Interface edits in a minibinder against a DinB-like protein

The target was a DinB-like domain-containing protein from Bacteroidota. Its site combined an aromatic stretch near the N-terminus, a largely hydrophobic patch formed by several helices, and charged loops around them.

Target sequence: MKQVKWFDRKFEFTSEQNILPSIIARLEGTPIRLNHKIGLIPKEHLTVQHEEKWSIQENIGHLVDLEPLWQDRLGDILGGAEYLRTADLENKKTDAAGHNEKDVNQLLFDFQNLRKTTVAQLTQLNEEDAFKYALHPRLHQPMRVVDLFLFVAEHDDHHLARISELNKLLQDK

Starting 64-residue minibinder: EKSPAEEELDRLVAEAVHGVKNAEELAAVIAEVRKLLESVPDDSEEGQMILQGLRQALAQYQRR

Here is the predicted structure of the unmutated complex.
């Protein structure tokens, strides 16, 4: 089953309820699901680029590459910045990182540690903090803490689903 | 320095934020942004965040 393209994904930043606790549970779960999923995939499949797109291992490295951005944007909001910092439109950091040449267990460990820091920062917040915001630098629209981390949770799930898709494609010969 | 894709994105988003007057115009800009993002490798997260925000603005136009 092919998932909806990331650009066609639709979700909303409109909840007035504090859903941050459920988002934190999703975020905390991503390294666990990822480790389990990767442990079931033949090692030789991890670095195969299908149709000139990222391999399974490059998808993992992408999560590693972006986690500091999410941490920094959280800091922007909590520090009272008017605008979130800008982000790389074209994923140039991931393309330059050479993730296929790294140890997948090191990538998984790096992601787990980065996410543990993110979760620790989020669990210290109160309900007021969940609704604090900064403006997106291009949209000029508010991005609340809860909105930013809903986006991150949806992004996690998208890449986990992509990894499953790649594994199935490579198994089906 | 900005790539051609980034320059075009900035122009389209500025039009959406400041220039459009109705839902039909905003929907057209969203379609252009989505098409532009197909030329950007490997499913841009920032690009999707922008689309998400523009779609949310479109929903507000349609609810009025």
């Amino acid at each position: 089953m092919k998932q909806v393209k990331w650009f066609d994904r639709k979700f909303e930043f409109t909840s007035e309820q504090n859903i941050l606790p459920s988002i934190i549970a999703r975020l905390e779960g991503t390294p666990i699901r990822l480790n389990h999923k990767i442990g079931l995939i033949p090692k030789e499949h991890l670095t195969v680029q299908h149709e000139e797109k990222w391999s399974i291992q490059e998808n993992i490295g992408h999560l590693v590459d972006l986690e500091p951005l999410w941490q920094d944007r959280l800091g922007d909001i909590l520090g009272g910045a008017e605008y979130l910092r800008t982000a790389d439109l074209e994923n140039k950091k991931t393309d330059a990182a050479g993730h296929n040449e790294k140890d997948v267990n090191q990538l998984l460990f790096d992601f787990q540690n980065l996410r543990k820091t993110t979760v620790a920062q989020l669990t210290q917040l109160n309900e007021e903090d969940a609704f604090k915001y900064a403006l997106h630098p291009r949209l000029h629209q508010p991005m609340r803490v809860v909105d930013l981390f809903l986006f991150v949770a949806e992004h996690d799930d998208h890449h986990l689903a992509r990894i499953s898709e790649l594994n199935k494609l490579l198994q089906d010969k | 320095e900005k790539s051609p894709a980034e320059e075009e994105l900035d122009r389209l988003v500025a039009e959406a934020v400041h220039g459009v007057k109705n839902a039909e115009e905003l929907a057209a800009v969203i379609a252009e942004v989505r098409k532009l993002l197909e030329s950007v490798p490997d499913d841009s997260e920032e690009g999707q965040m922008i689309l998400q925000g523009l779609r949310q603005a479109l929903a507000q136009y349609q609810r009025r």

All structures and effects on binding were computed, and none was tested experimentally. The binder's third helix made most of the contacts, helped by the preceding loop and the other two helices. Each candidate was made from the template, the best design up to that point. Edited residues belong to the binder, and their contact partners to the target.

The first candidate combined V17I, D42E, M49H and A57V. V17 had touched target L139, D42 had hydrogen-bonded to W54, M49 had rested against H136, M143 and F151, and A57 had grazed Q141. The candidate ranked far lower and had no reliable pose. A polar histidine may have suited the greasy surroundings of position 49 poorly.

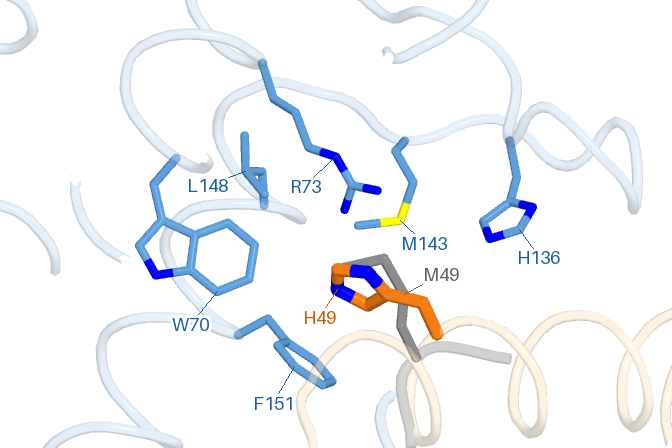
M49H is shown with the old side chain gray, the new one orange, and target residues including H136, M143 and F151 blue. In every panel, a dashed line is a polar contact in that particular model; the description keeps to bonds found in a majority of the models.

Next came L37F, D42E, L54F and Q56K. The leucines had contacted target F7 and L139, respectively, D42 had met W54, and Q56 had hydrogen-bonded to the F13 backbone. The predicted loss was large. The binder could not be placed confidently, perhaps because rigid phenylalanines crowded the leucine sites.

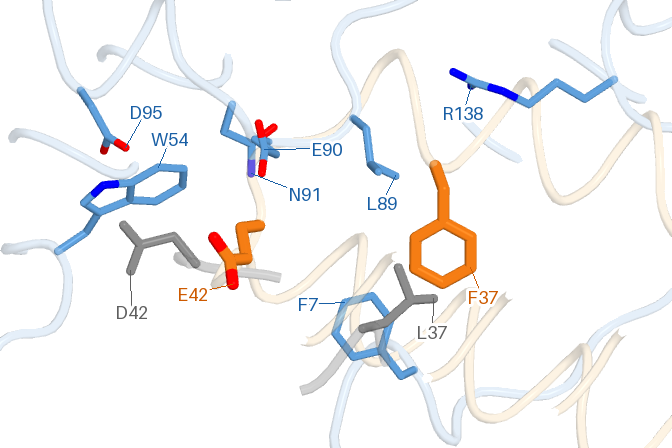
D42E and L37F are laid onto the earlier pose beside target F7, W54 and L89.

D42E, G47R, Q48N and L51A were tried together. D42 had touched target W54, G47 had brushed F7 and L89, Q48 had hydrogen-bonded to the W6 and R9 backbones, and L51 had leaned on F7. A much weaker binder was expected, and no dependable pose emerged. Arginine may have lacked room, while alanine offered F7 little surface.

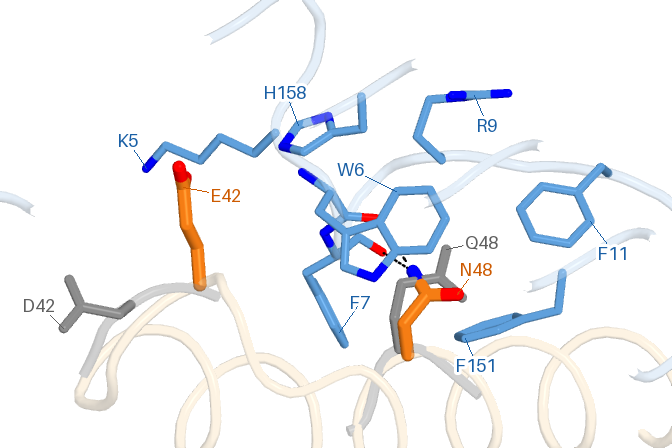
Q48N and D42E appear with target W6, F7, R9 and F151.

Another candidate carried S3N, E45A, Q48M and Q52E. All the old residues had made hydrogen bonds: S3 to target E90, E45 to H62 and H155, Q48 to the W6 and R9 backbones, and Q52 to the F11 backbone. It ranked far lower, with a pose too uncertain to implicate any one edit.

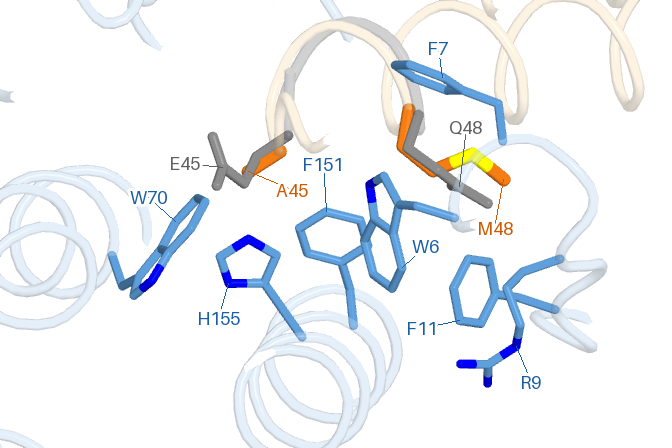
E45A and Q48M appear with target W6, W70, F151 and H155.

E6V, V17Y, Q52Y and Q56M followed. E6 had formed a salt bridge with target R138, V17 had touched L139, and the glutamines had bonded to the F11 and F13 backbones. This brought a large predicted loss and no reliable placement. Removing several polar anchors at once may have contributed.

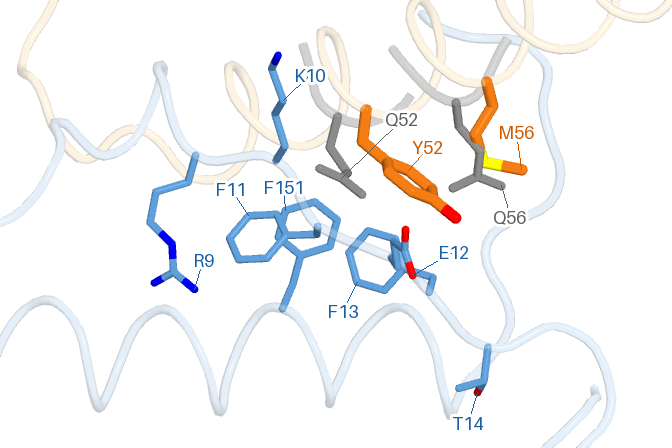
Q52Y and Q56M are shown with target F11, F13 and T14.

The next set was E6I, L37W, Q52I and G53L. E6 had paired with target R138, L37 had touched F7, Q52 had met F11 and F13, and the G53 backbone had bonded to Q141. The ranking was about unchanged, and the edits were not kept. I52 reached target F151, L53 added packing against F13, H136, L139 and M143, and W37 reached L89, while I6 touched only E90. Added hydrophobic contact may have offset the lost salt bridge and hydrogen bonds.

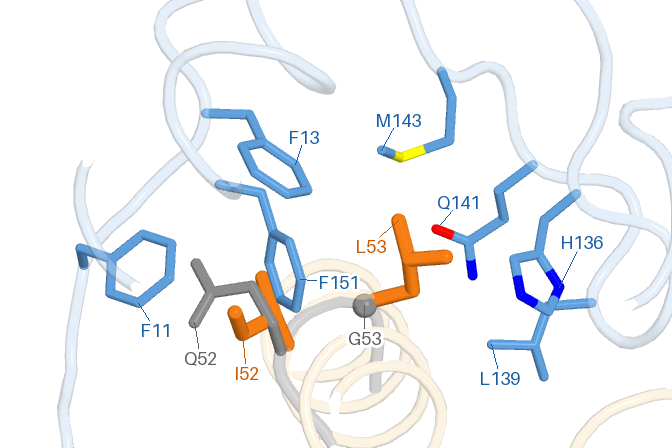
Q52I and G53L appear with target F11, F13, L139 and Q141.

S3A, R34Q, M49R and L51R altered a hydrogen bond to target E90, a salt bridge to D8, packing against M143 and F151, and packing against F7, respectively. The candidate ranked far lower and lacked a trustworthy pose. Burying arginine charges against hydrophobic surfaces was a plausible cause.

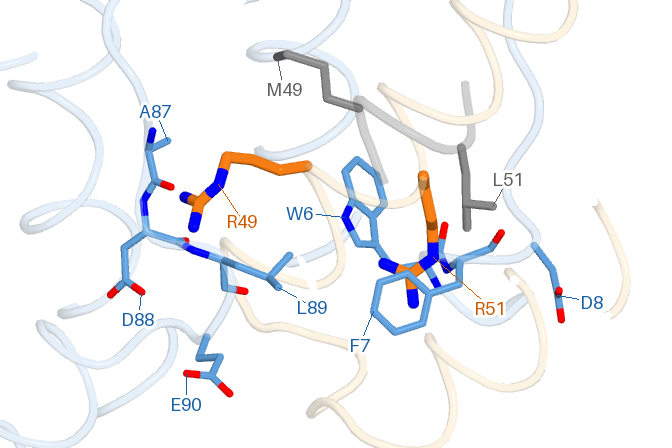
M49R and L51R are laid onto the earlier pose with target W6, F7 and L89.

P41M, D43S, E45R and R55K came next. P41 had no steady partner, D43 had touched target W6, E45 had bonded to H62 and H155, and R55 to the F7 and R9 backbones. Predicted binding was much weaker, with no clear pose. A long, positive arginine may not have fitted at position 45.

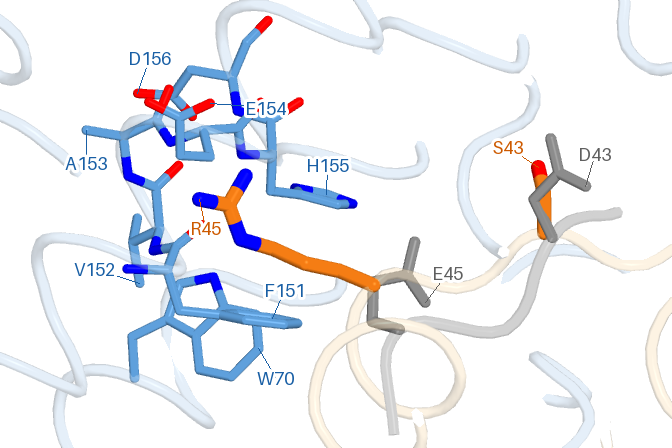
E45R and D43S are laid onto the earlier pose with target W70, F151 and H155.

V40N, E45S, M49F and L54I were then combined. V40 had touched target E90, E45 had lain against H62, L66, F151 and H155, M49 against H136, M143 and F151, and L54 against L139. The predicted loss was large. N40 lost steady contact, S45 touched only target W70 and F151, and I54 merely grazed L139. F49 reached more hydrophobic residues but left H136. Thinner packing at the other positions may have outweighed its additions.

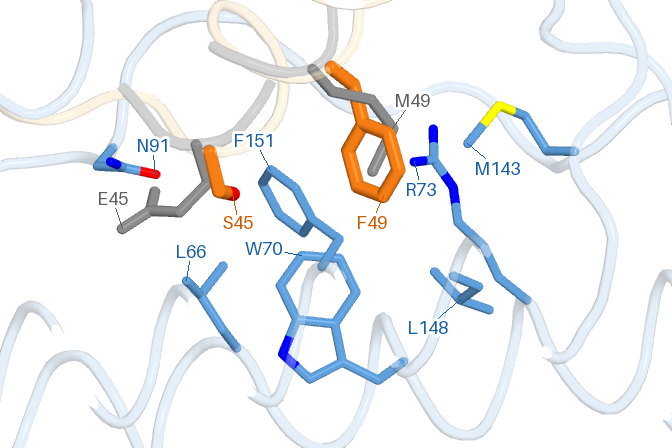
E45S and M49F appear with target W70, M143, L148 and F151.

Among E1M, A27R, P41G and L51I, only the last altered a steady contact, that with target F7. The candidate ranked far lower and could not be placed reliably. Contacts explained little, although glycine could have loosened the loop and isoleucine could have disturbed the helix.

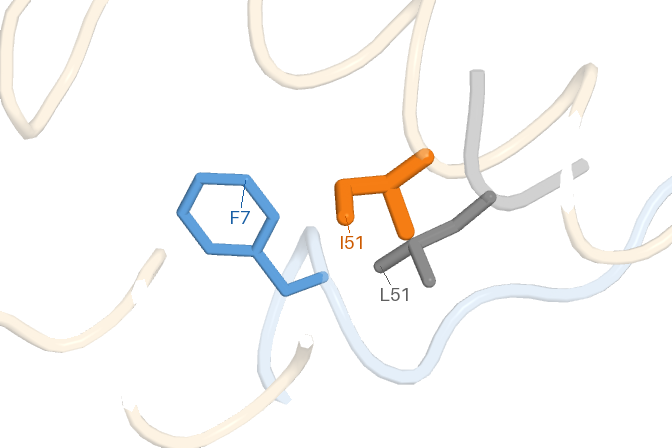
L51I is shown beside target F7.

The following candidate carried S3A, D10V, Q48M and Q52F. S3 had bonded to target E90, D10 had paired with R138, and the glutamines had held the backbone at W6, R9 and F11. It was expected to be a weaker binder. M48 and F52 both packed among target aromatics, including W6 and F151, but the D10 salt bridge and the bonds to E90, R9 and F11 disappeared. The packing apparently did not compensate.

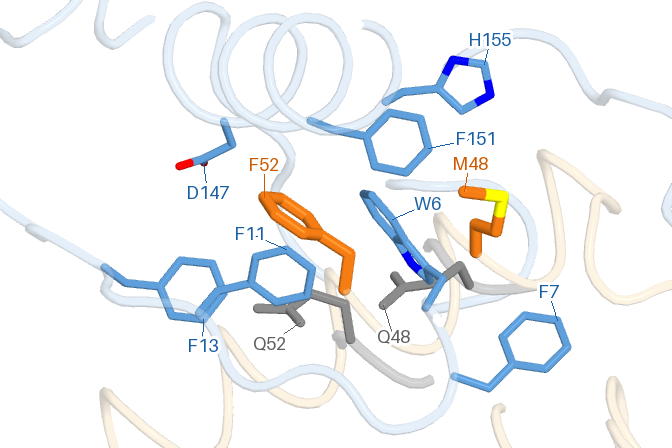
Q48M and Q52F appear with target W6, F11, F13 and F151.

S3I, D43G, Q48M and L54I replaced residues touching target E90, W6, the W6/F7/F151 cluster and L139, respectively. This candidate ranked lower. M48 packed broadly, both isoleucines retained their partners, and G43 bonded to target N91. However, binder S44 and G53 lost backbone hydrogen bonds to W6 and Q141, suggesting a shifted fit, possibly from a looser loop.

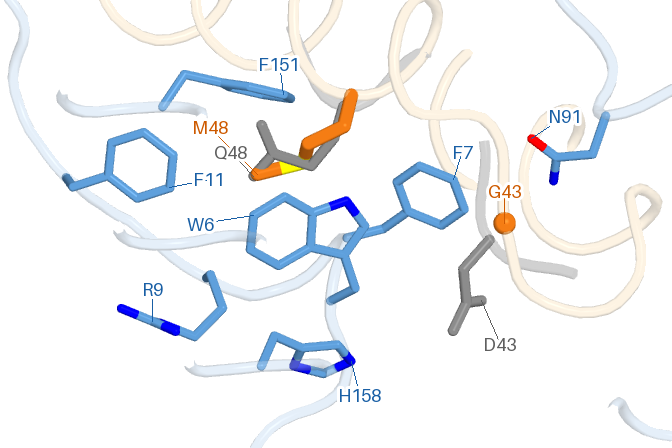
Q48M and D43G are shown with target W6, F7, N91 and F151.

Next were L9F, D42E, E46V and I50F. L9 had touched target L89, D42 had met W54, E46 had formed salt bridges with R73 and R138, and I50 had skimmed H136, R138 and L139. A large predicted loss followed, without a dependable pose. Valine's inability to pair with the arginines was a likely factor.

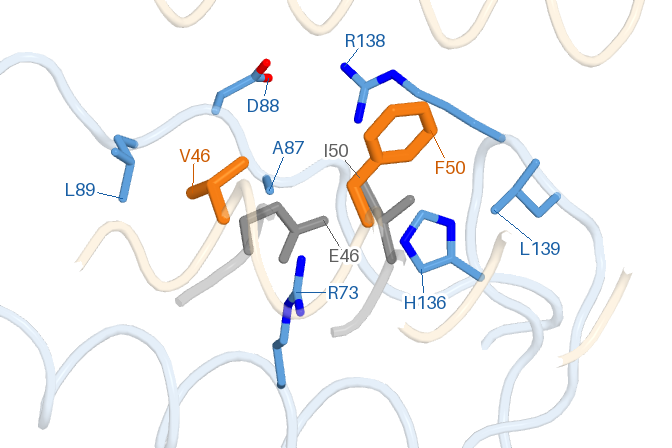
E46V and I50F appear with target R73, H136 and R138.

E6D, D10S, D42E and Q48M were applied together. E6 and D10 had paired with target R138, D42 had bonded to W54, and Q48 to the W6 and R9 backbones. The candidate ranked higher and replaced the starting design as the template. D6 kept the salt bridge, S10 hydrogen-bonded to R138, E42 contacted K53 and W54, and M48 lay against W6, F7, R9, F11 and F151. Flexible, nonpolar methionine plausibly suited this cluster, but Q48M and D42E had both appeared in lower-ranked candidates, so neither could be credited alone.

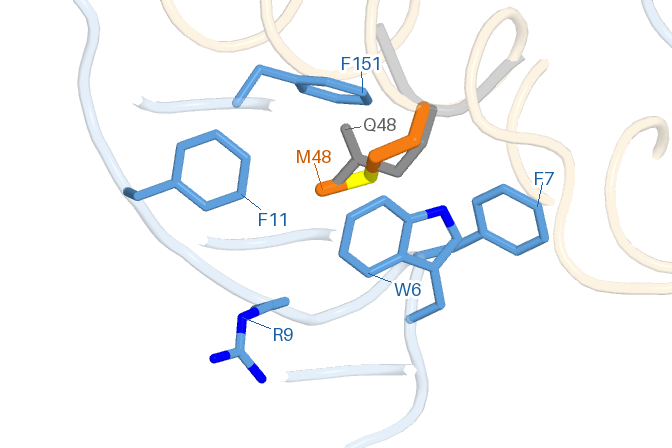
Q48M is shown with target W6, F7, R9, F11 and F151.

This template received P41H, E45V, I50V and A57K. P41 and A57 had grazed target E90 and Q141, respectively. E45 had bonded to N91 while lying against L66, W70 and F151, and I50 had touched H136 and L139. The result was a predicted gain, and all four edits were carried forward. V45 packed against target L66, W70, F151 and H155, H41 against W54 and E90, and V50 against R138, while K57 stayed peripheral. Binder E38 and E42 gained salt bridges to K5 and K53. Removing a charge from the hydrophobic patch probably helped, although that edit was not isolated.

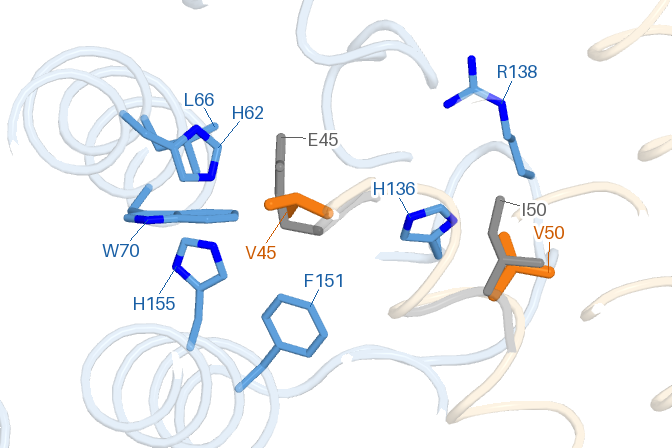
E45V and I50V appear with target L66, W70, R138 and F151.

D6Y, V40N, V45I and M48Y followed. D6 had paired with target R138, V40 had touched L89 and E90, V45 had occupied the L66/W70 patch, and M48 the W6/F7 cluster. The candidate ranked far below the template. Y6 lost the salt bridge, N40 had no steady partner, and I45 lost target L66. Although Y48 bonded to the R9 backbone, binder D43 lost its contacts with W54, N91 and R162, suggesting that the larger side chains displaced the loop.

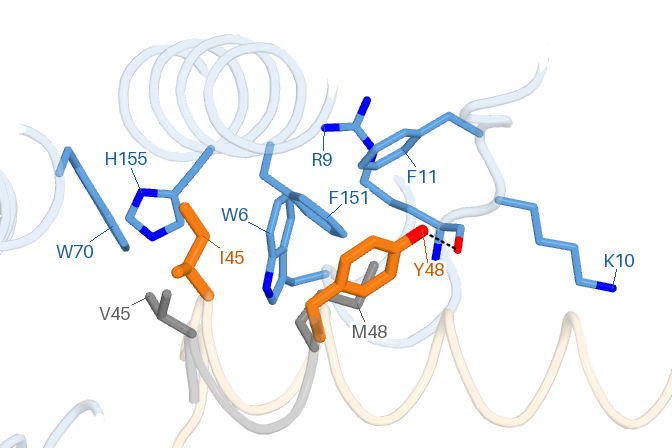
M48Y and V45I are shown with target W6, R9, W70 and F151.

Another set comprised V33I, R34K, V45A and R64Q. V33 and R64 had no steady partners, R34 had contacted target F7 and D8 near the like-charged K5, and V45 had touched L66, W70, F151 and H155. Predicted binding was about the same, and the template was retained. K34 kept F7 and D8 without the close approach to K5, while A45 touched only W70 and F151. Alanine was either tolerated or offset by the other edits.

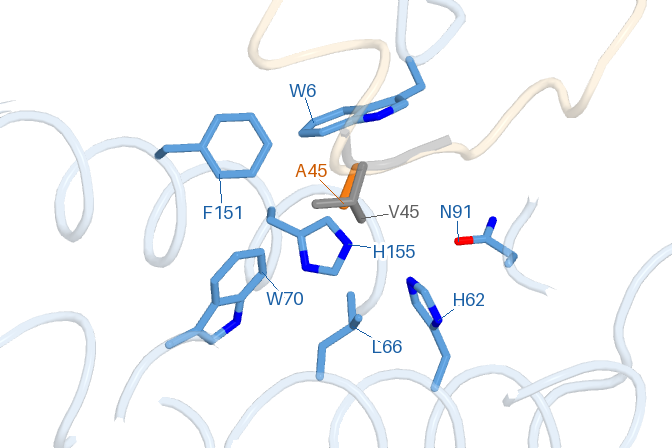
V45A appears with target L66, W70, F151 and H155.

The best design carried E6D, D10S, P41H, D42E, E45V, Q48M, I50V and A57K. It ranked far above the start, and its interface was predicted with confidence.

Final sequence: EKSPADEELSRLVAEAVHGVKNAEELAAVIAEVRKLLESVHEDSVEGMMVLQGLRQKLAQYQRR

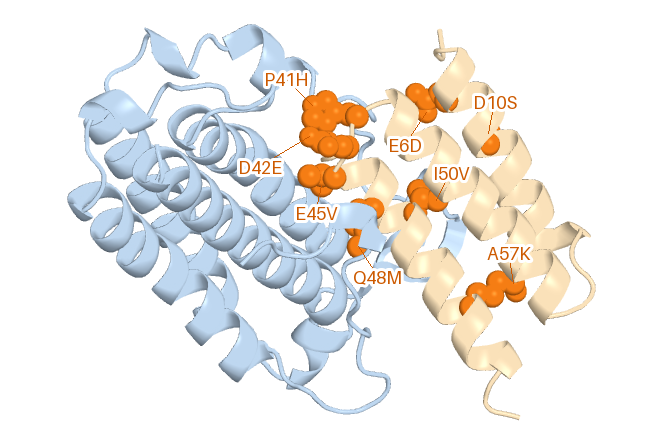
The final complex is shown with the target pale blue, the binder pale orange, and side chains that differ from the start as orange spheres.

Because edits always came in groups, preferences at single positions remain inferences. The predictions favored a hydrophobic face on the binder's third helix: a small nonpolar residue at 45 against target W70 and F151, methionine at 48 against W6 and F7, methionine at 49 against M143 and F151, and leucines at 51 and 54 against F7 and L139. Around this face they favored acidic residues opposite the target's positive charges, with binder E46 meeting R73 and R138, D6 meeting R138, E42 meeting K53 and D43 meeting R162. Binder Q52 and R55 supplied hydrogen bonds to the target backbone, and V40 and H41 packed against its loops. The predictions disfavored combinations that put arginine into the hydrophobic face, replaced binder V40, E46, M49, L51 or L54, enlarged positions 45 and 48 together, or introduced glycine into the loop before the third helix.